Interviewer: The target is a bacterial redox protein, with this sequence: MEIELNLLNKAYHFEAKNEQGNAISIDASPAIGGENNGPRPMELLIMGLGGCSGIDVLSILRKQKIEPEAFQIKLHADREKDAIPSLFTDIIVEFIFKGDIDPVKAERAVKLSMDKYCSVAKTLEKSANITYKITVN

The starting minibinder has this sequence: GGGGLLRPDSPYTEDEFETYYDLFVEDERVRRLFEADPGLRRVFAAFLDANPELAERLLYQWVMEDDQEAFEELFEAFLEFAREYKAQ

Structure prediction before any mutation:
């Protein structure tokens, strides 16, 4: 895996690209001179957690011929209060399904991802407590 | 359910077994085979317990990488295991 970042301004706006040319913006907070052109680096870790686990869950359900009418993931992350650097302490991942979906199968798909398949979750859990919850309407 | 078909020290949880079983029997050939011989559910649990590295890799490749060849390899490995299991 090769990732390249290029500084685009005189402050802290980076463009990060993968080998396929897919790009995202990264920026610092306004408090230190950032211009809010993209998420903070720590936010990208949480976005990656949601993306990784979301792809897993959909793949697992689709192999069972289950397709949600809507699918949303909400994440909450806390950080150490007084430490330098301030690491994640607790992360809560909420999976929200809409549609005619067996809640037991939805729960099992989330468990298989969060406990085993999601490499971002397995990486972050070494230093943060990750919990999850499932809502099926 | 798994219902205690896994060994007590299995590398798999009951929820993982149920998901892997449901995934495996989605294939029409597997479904028909298991309908004709319901005892194969117990054999599938034993197969997972006996081949955790192989089964995990092939299930992941099939489900997450959409690799149909991984599924065919998994099915062939299961059939070979089932023949040996029944010969005991």
């Amino acid at each position: 895996m090769e990732i390249e970042l290029n500084l685009l301004n005189k402050a802290y706006h980076f463009e990060a690209k993968n080998e396929q040319g897919n790009a995202i913006s990264i920026d610092a907070s306004p408090a230190i001179g950032g211009e809010n052109n993209g998420p903070r680096p720590m936010e990208l870790l949480i976005m990656g957690l949601g993306g990784c686990s979301g792809i897993d869950v959909l793949s697992i359900l689709r192999k069972q011929k289950i397709e949600p009418e809507a699918f949303q993931i909400k994440l909450h992350a806390d950080r150490e209060k007084d430490a330098i650097p301030s690491l994640f302490t607790d992360i809560i991942v909420e999976f929200i399904f809409k549609g005619d979906i067996d809640p037991v199968k939805a729960e099992r798909a989330v468990k298989l991802s969060m406990d085993k398949y999601c490499s971002v979750a397995k990486t972050l859990e070494k230093s943060a407590n990750i919990t999850y919850k499932i809502t099926v309407n | 359910g798994g219902g205690g078909l896994l060994r007590p020290d299995s590398p798999y949880t009951e929820d993982e077994f149920e998901t892997y079983y449901d995934l495996f029997v989605e294939d029409e050939r597997v479904r028909r085979l298991f309908e004709a011989d319901p005892g194969l559910r117990r054999v599938f649990a034993a197969f997972l317990d006996a081949n955790p590295e192989l089964a995990e890799r092939l299930l992941y490749q099939w489900v997450m990488e959409d690799d149909q060849e991984a599924f065919e390899e998994l099915f062939e490995a299961f059939l070979e295991f089932a023949r040996e299991y029944k010969a005991q």

Designer: All structures and binding effects here are computed, and none has been tested experimentally.

Interviewer: The first mutant combines P11->Y and V63->Q. The binder's loop residue P11 grazes target K116, while V63, in helix 4, rests against target I60 and K63. Is it a tighter or a looser binder?

Designer: Far looser, by prediction, so neither mutation is kept. Both new residues retain those contacts. Polar glutamine may suit the target's hydrophobic I60 poorly, but this pair cannot assign the blame.

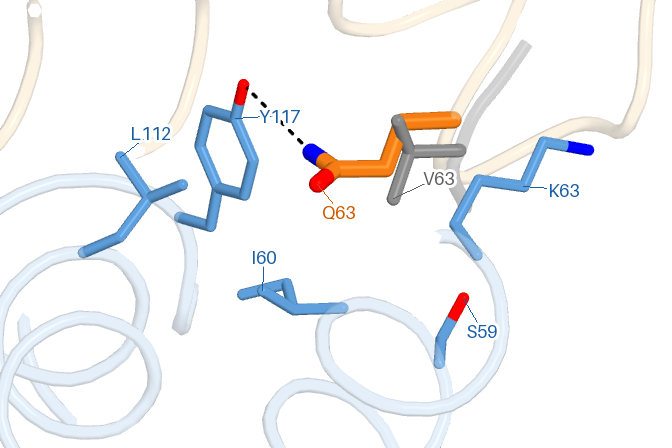
V63->Q near target I60 and K63, with the old side chain gray, the new one orange and target residues blue. In every panel, a dashed line is a polar contact in that particular model; the description keeps to bonds found in a majority of the models.

Interviewer: What does P11->E alone, at that glancing contact with target K116, do to affinity?

Designer: It leaves predicted affinity about the same, and the parent sequence stays. Glutamate also only skims the lysine, probably too loosely for the opposite charges to help.

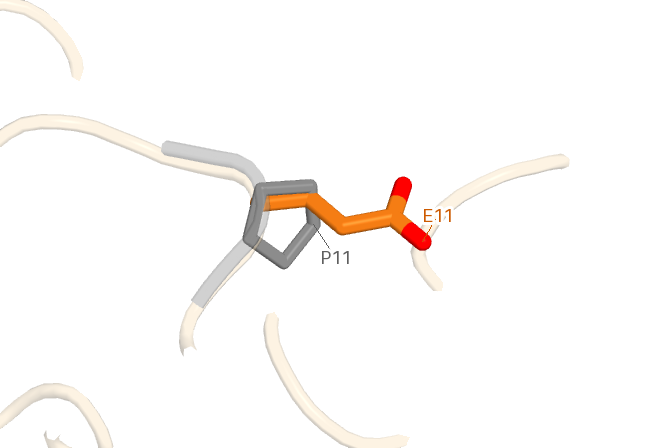
P11->E, with no target residue close enough to draw.

Interviewer: Suppose V63->I were present, beside target I60 and K63. Would this be a poorer binder?

Designer: No, it is predicted to be about as good, and valine stays. Isoleucine holds target K63 but loses I60, and other contacts come and go. A similar branched hydrophobic residue seems tolerable.

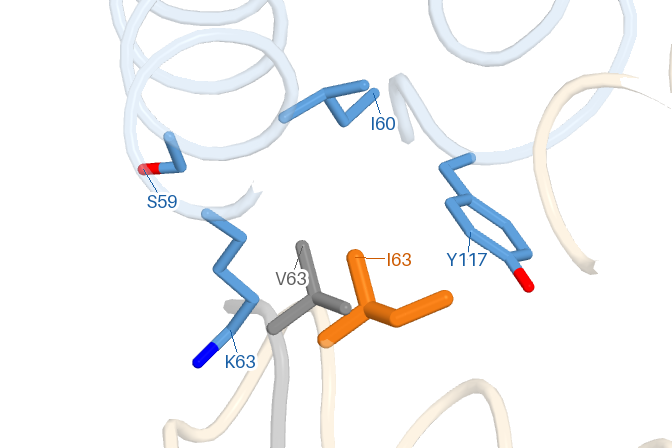
V63->I beside target S59, I60 and K63.

Interviewer: The binder's loop residue D66 forms a salt bridge with target K63. Does D66->Y strengthen its hold?

Designer: No, modeled binding gets weaker, so aspartate stays. Tyrosine hydrogen-bonds to target S59 instead, which apparently does not repay the lost charge pair.

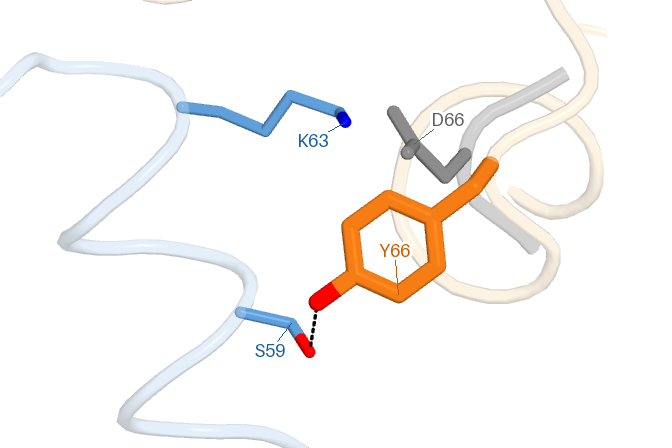
D66->Y near target S59 and K63.

Interviewer: T19, in binder helix 1, lightly brushes target I60, Q64, R108 and L112. How is binding affected by T19->W?

Designer: Negatively, in the prediction, so it is dropped. Tryptophan lies against target R108 and L112, but binder D15 loses its salt bridge to the former, and binder Y20 its contact with the latter. Despite new polar contacts elsewhere, the large ring may displace useful neighbors.

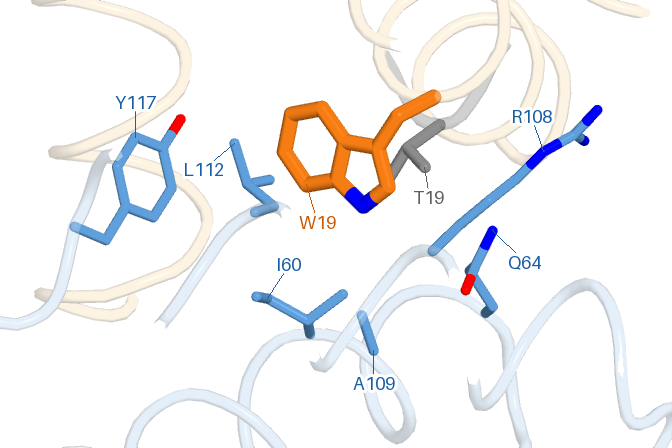
T19->W among target I60, Q64, R108 and L112.

Interviewer: E16, also in helix 1, leans on target K116 and forms a salt bridge with it. What does E16->L do to the strength of the complex?

Designer: Nothing notable is predicted, and glutamate stays. Leucine meets the lysine without the bridge, and binder Y20 loses target Y117. New contacts may compensate: binder T19 with target L112, and binder D22 with target R108.

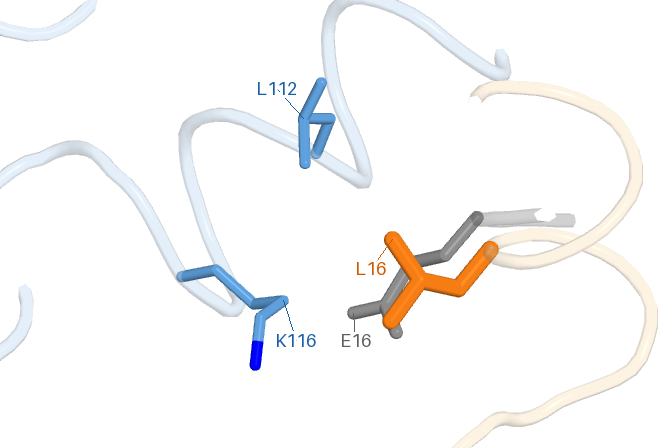
E16->L beside target L112 and K116.

Interviewer: M64, in binder helix 4, sits against target D56, S59 and Y117. Does the M64->I mutant bind more tightly or more loosely?

Designer: More tightly, by prediction, and it becomes the parent sequence. Isoleucine keeps target D56 and Y117 but gives up S59, and binder E16 no longer leans on target K116. The contacts alone don't explain the gain, though a less flexible side chain may cost less to fix in place.

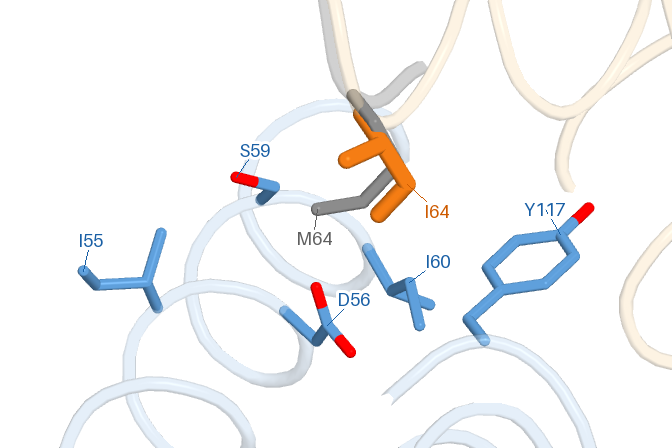
M64->I near target D56, S59 and Y117.

Interviewer: The binder's loop residue Y12 just reaches target K116. What does Y12->Q do to affinity?

Designer: It reduces computed affinity, so tyrosine stays. Glutamine meets and hydrogen-bonds to target D115, and binder E26 gains a salt bridge to target K65. These added contacts leave the decline unexplained.

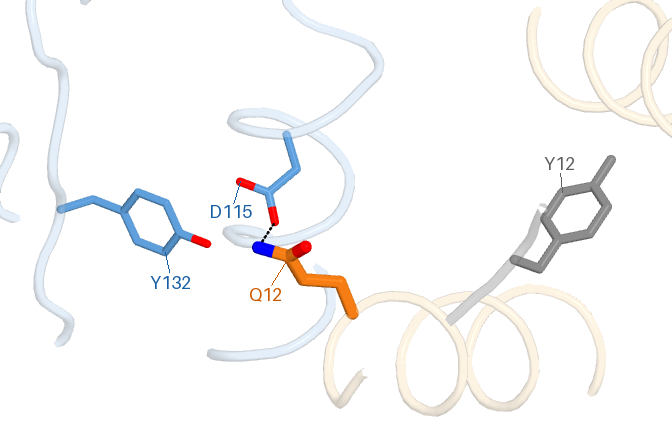
Y12->Q near target D115 and Y132, with the old binder laid onto the new pose.

Interviewer: L23, in binder helix 1, contacts target K63 and Q64. Would L23->M make a poorer binder?

Designer: No, a better one is predicted, and this is the new parent sequence. Methionine keeps those partners and adds target I60, perhaps because its longer, flexible chain reaches that hydrophobic surface. Binder D22 also settles against target Q64, and binder E26 against target K65.

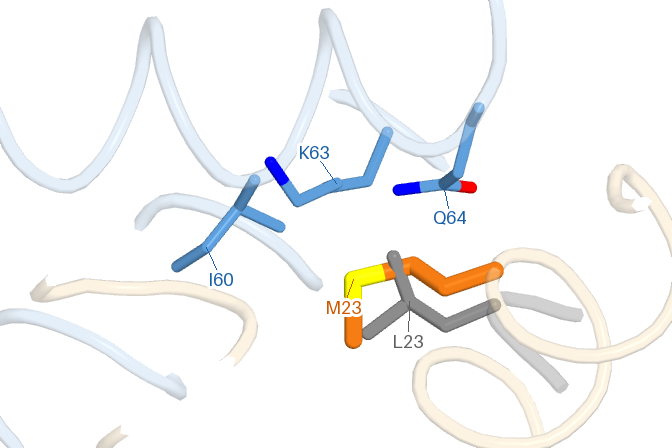
L23->M beside target I60, K63 and Q64.

Interviewer: E18, in the same helix, lies along target R108. Does E18->W strengthen the binder's hold?

Designer: No, expected binding stays roughly where it was, so it isn't adopted. Tryptophan meets the same arginine and finds no further partner, suggesting that extra bulk offers little here.

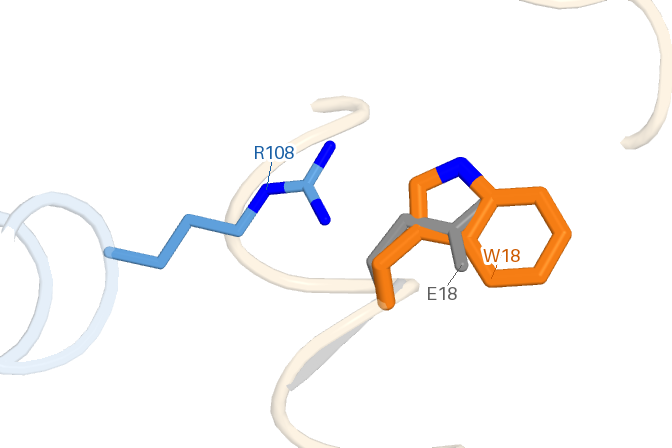
E18->W beside target R108.

Interviewer: E56, in binder helix 4, rests on target K116 and pairs with its charge. How is binding affected by E56->T?

Designer: It isn't really, in the model, and the parent sequence stands. Threonine loses the bridge and scarcely reaches the lysine. Binder E16 also pairs with that lysine, which may make this bridge dispensable.

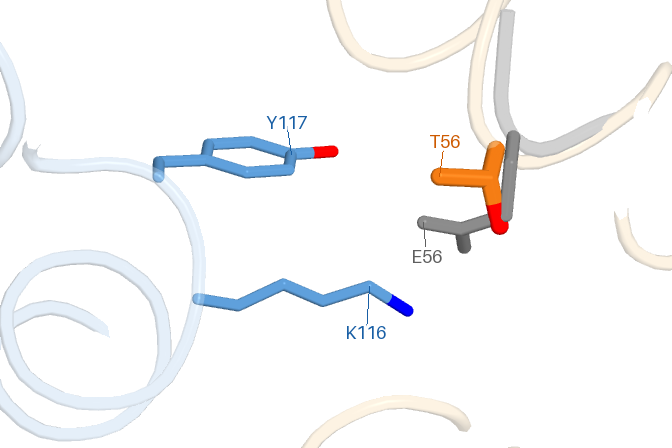
E56->T near target K116 and Y117.

Interviewer: Y60, in that helix too, sits against target Y117. What does Y60->L do to the strength of the complex?

Designer: It is predicted to weaken it, so tyrosine stays. Leucine still meets target Y117, and binder V63 gains a backbone hydrogen bond to target S59. A flat ring may fit against the target's tyrosine better than a branched chain.

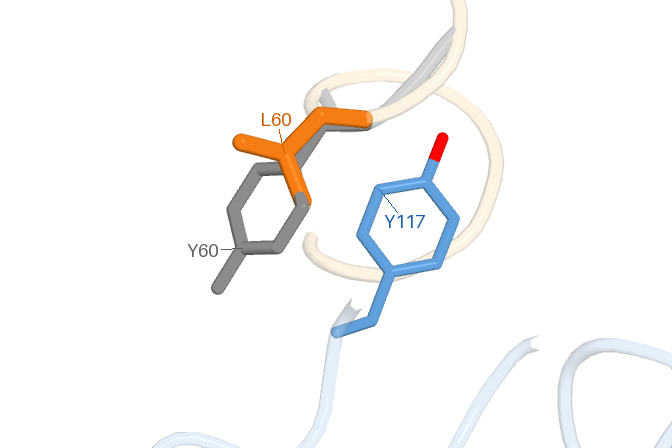
Y60->L beside target Y117.

Interviewer: D22, in binder helix 1, touches target Q64. Relative to the parent sequence, is the D22->K mutant tighter or looser?

Designer: Far looser, as computed, and it is discarded. Lysine keeps the same contact, so the likely cause is charge: it brings a positive group toward a surface that already carries target K105 and R108.

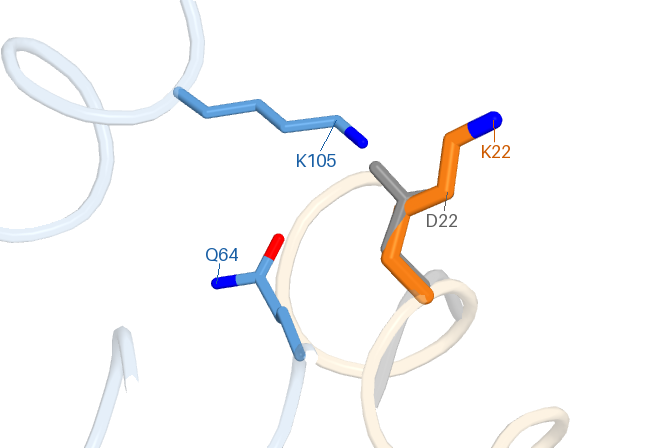
D22->K near target Q64 and K105.

Interviewer: Binder E26, in helix 1, lies against target Q64 and K65, while L59, in helix 4, grazes target Y117. What do E26->G and L59->M together do to affinity?

Designer: They raise predicted affinity, and both enter the parent sequence. Glycine only skims target K63 and K65, methionine still grazes target Y117, and binder D15 now rests on target K111. The binder may seat itself more favorably, but neither mutation can be credited alone.

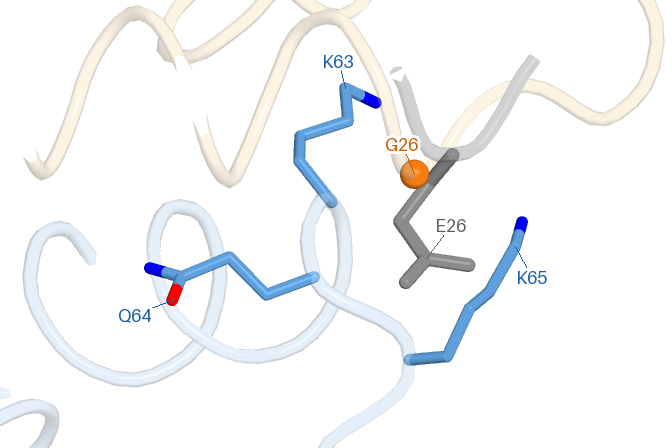
E26->G near target K63, Q64 and K65.

Interviewer: Suppose E16->Y replaced the helix 1 glutamate that bridges to target K116. Would the binder be poorer?

Designer: Yes, the prediction is a poorer one, so glutamate stays. Tyrosine spreads over target K111, L112, D115 and K116, hydrogen-bonding to D115, while binder E56 stops resting on that K116. Leucine also gave up the salt bridge at no clear cost, so the ring's bulk may be the trouble.

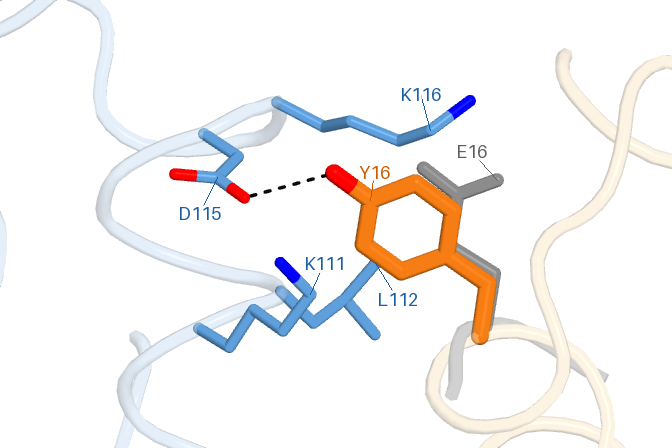
E16->Y among target K111, L112, D115 and K116.

Interviewer: Y21, in binder helix 1, has no consistent partner on the target. Does Y21->F strengthen the hold?

Designer: No, modeled binding is about unchanged, and tyrosine stays. Phenylalanine finds no lasting partner either, so the hydroxyl probably matters little to the interface.

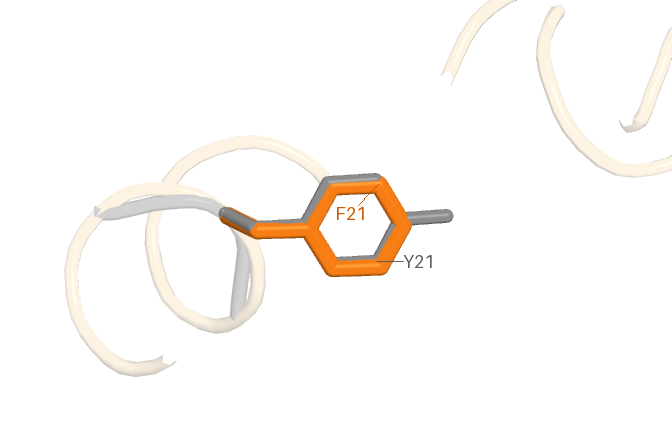
Y21->F, with no target residue near enough to show.

Interviewer: Binder G26 skims target K63 and K65, and binder V63 now nestles against target S59, I60 and K63. How is binding affected by G26->D with V63->E?

Designer: Very negatively, by prediction, and neither is kept. The binder's placement is too uncertain to describe contacts. Burying a charge beside target I60 could be costly, but the aspartate may also contribute.

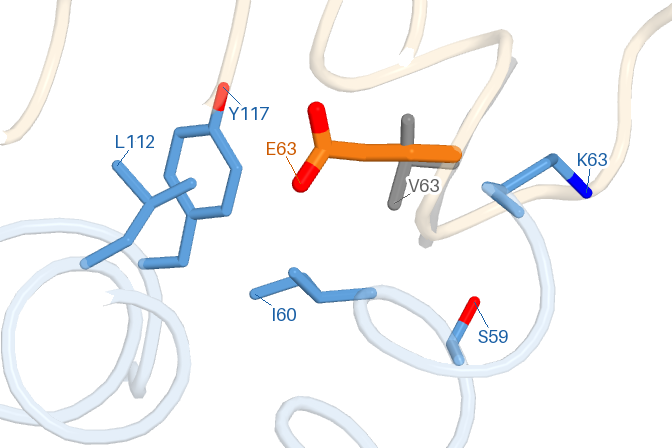
V63->E with target S59, I60 and K63.

Interviewer: What does Y60->H, where the binder's ring meets target Y117, do to the strength of the complex?

Designer: Nothing notable in the prediction, so tyrosine stays. Histidine preserves that contact. Since leucine fares worse, this supports a preference for a flat aromatic ring.

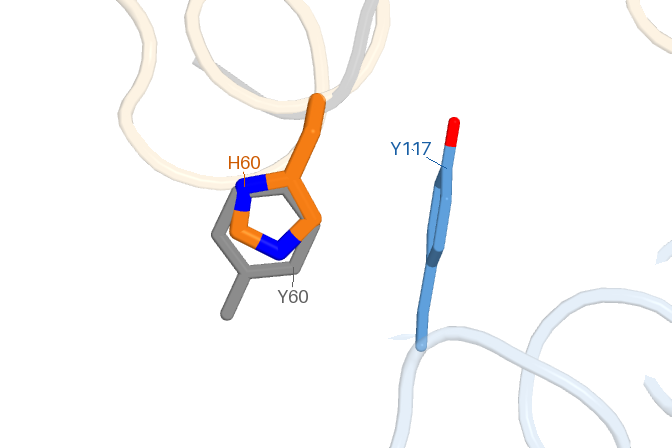
Y60->H beside target Y117.

Interviewer: Which design is best overall?

Designer: The one carrying L23->M, E26->G, L59->M and M64->I. It is predicted to bind far better than the start, with a confidently modeled interface. Its sequence is: GGGGLLRPDSPYTEDEFETYYDMFVGDERVRRLFEADPGLRRVFAAFLDANPELAERLMYQWVIEDDQEAFEELFEAFLEFAREYKAQ

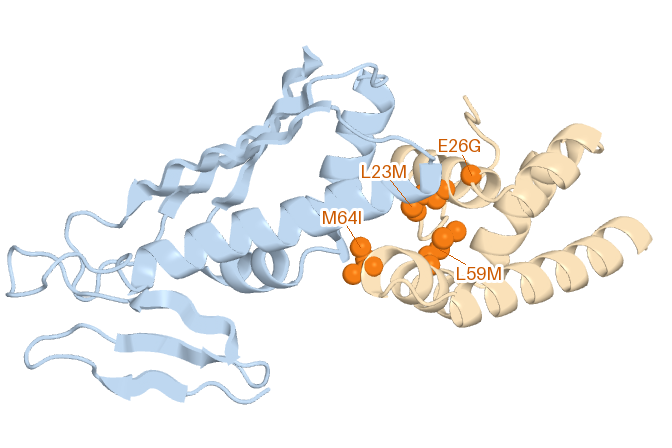
The final complex, with the target pale blue, the binder pale orange and side chains that differ from the start as orange spheres.

Interviewer: What does this target want from a binder?

Designer: The predictions favor a hydrophobic center built from binder helices 1 and 4. That means flexible methionine at 23 and a branched hydrophobic residue at 63 against target I60 and K63, with isoleucine at 64 and an aromatic ring at 60 against target Y117. Binder T19 and Y20 cover target L112. Glycine at 26 and methionine at 59 are favored as a pair, and tyrosine over glutamine at 12.

Around that center, they favor acidic residues facing this positively charged surface, especially binder D22 near target Q64 and binder D66 at target K63. Binder D15 pairs with target R108, and binder E16 and E56 with target K116, though either of those last bridges appears individually expendable.

They disfavor a positive charge at binder position 22, bulky rings at 16 and 19, and probably polar or charged residues at 63, although that evidence comes only from paired mutations. Added contacts alone are no guarantee of tighter predicted binding.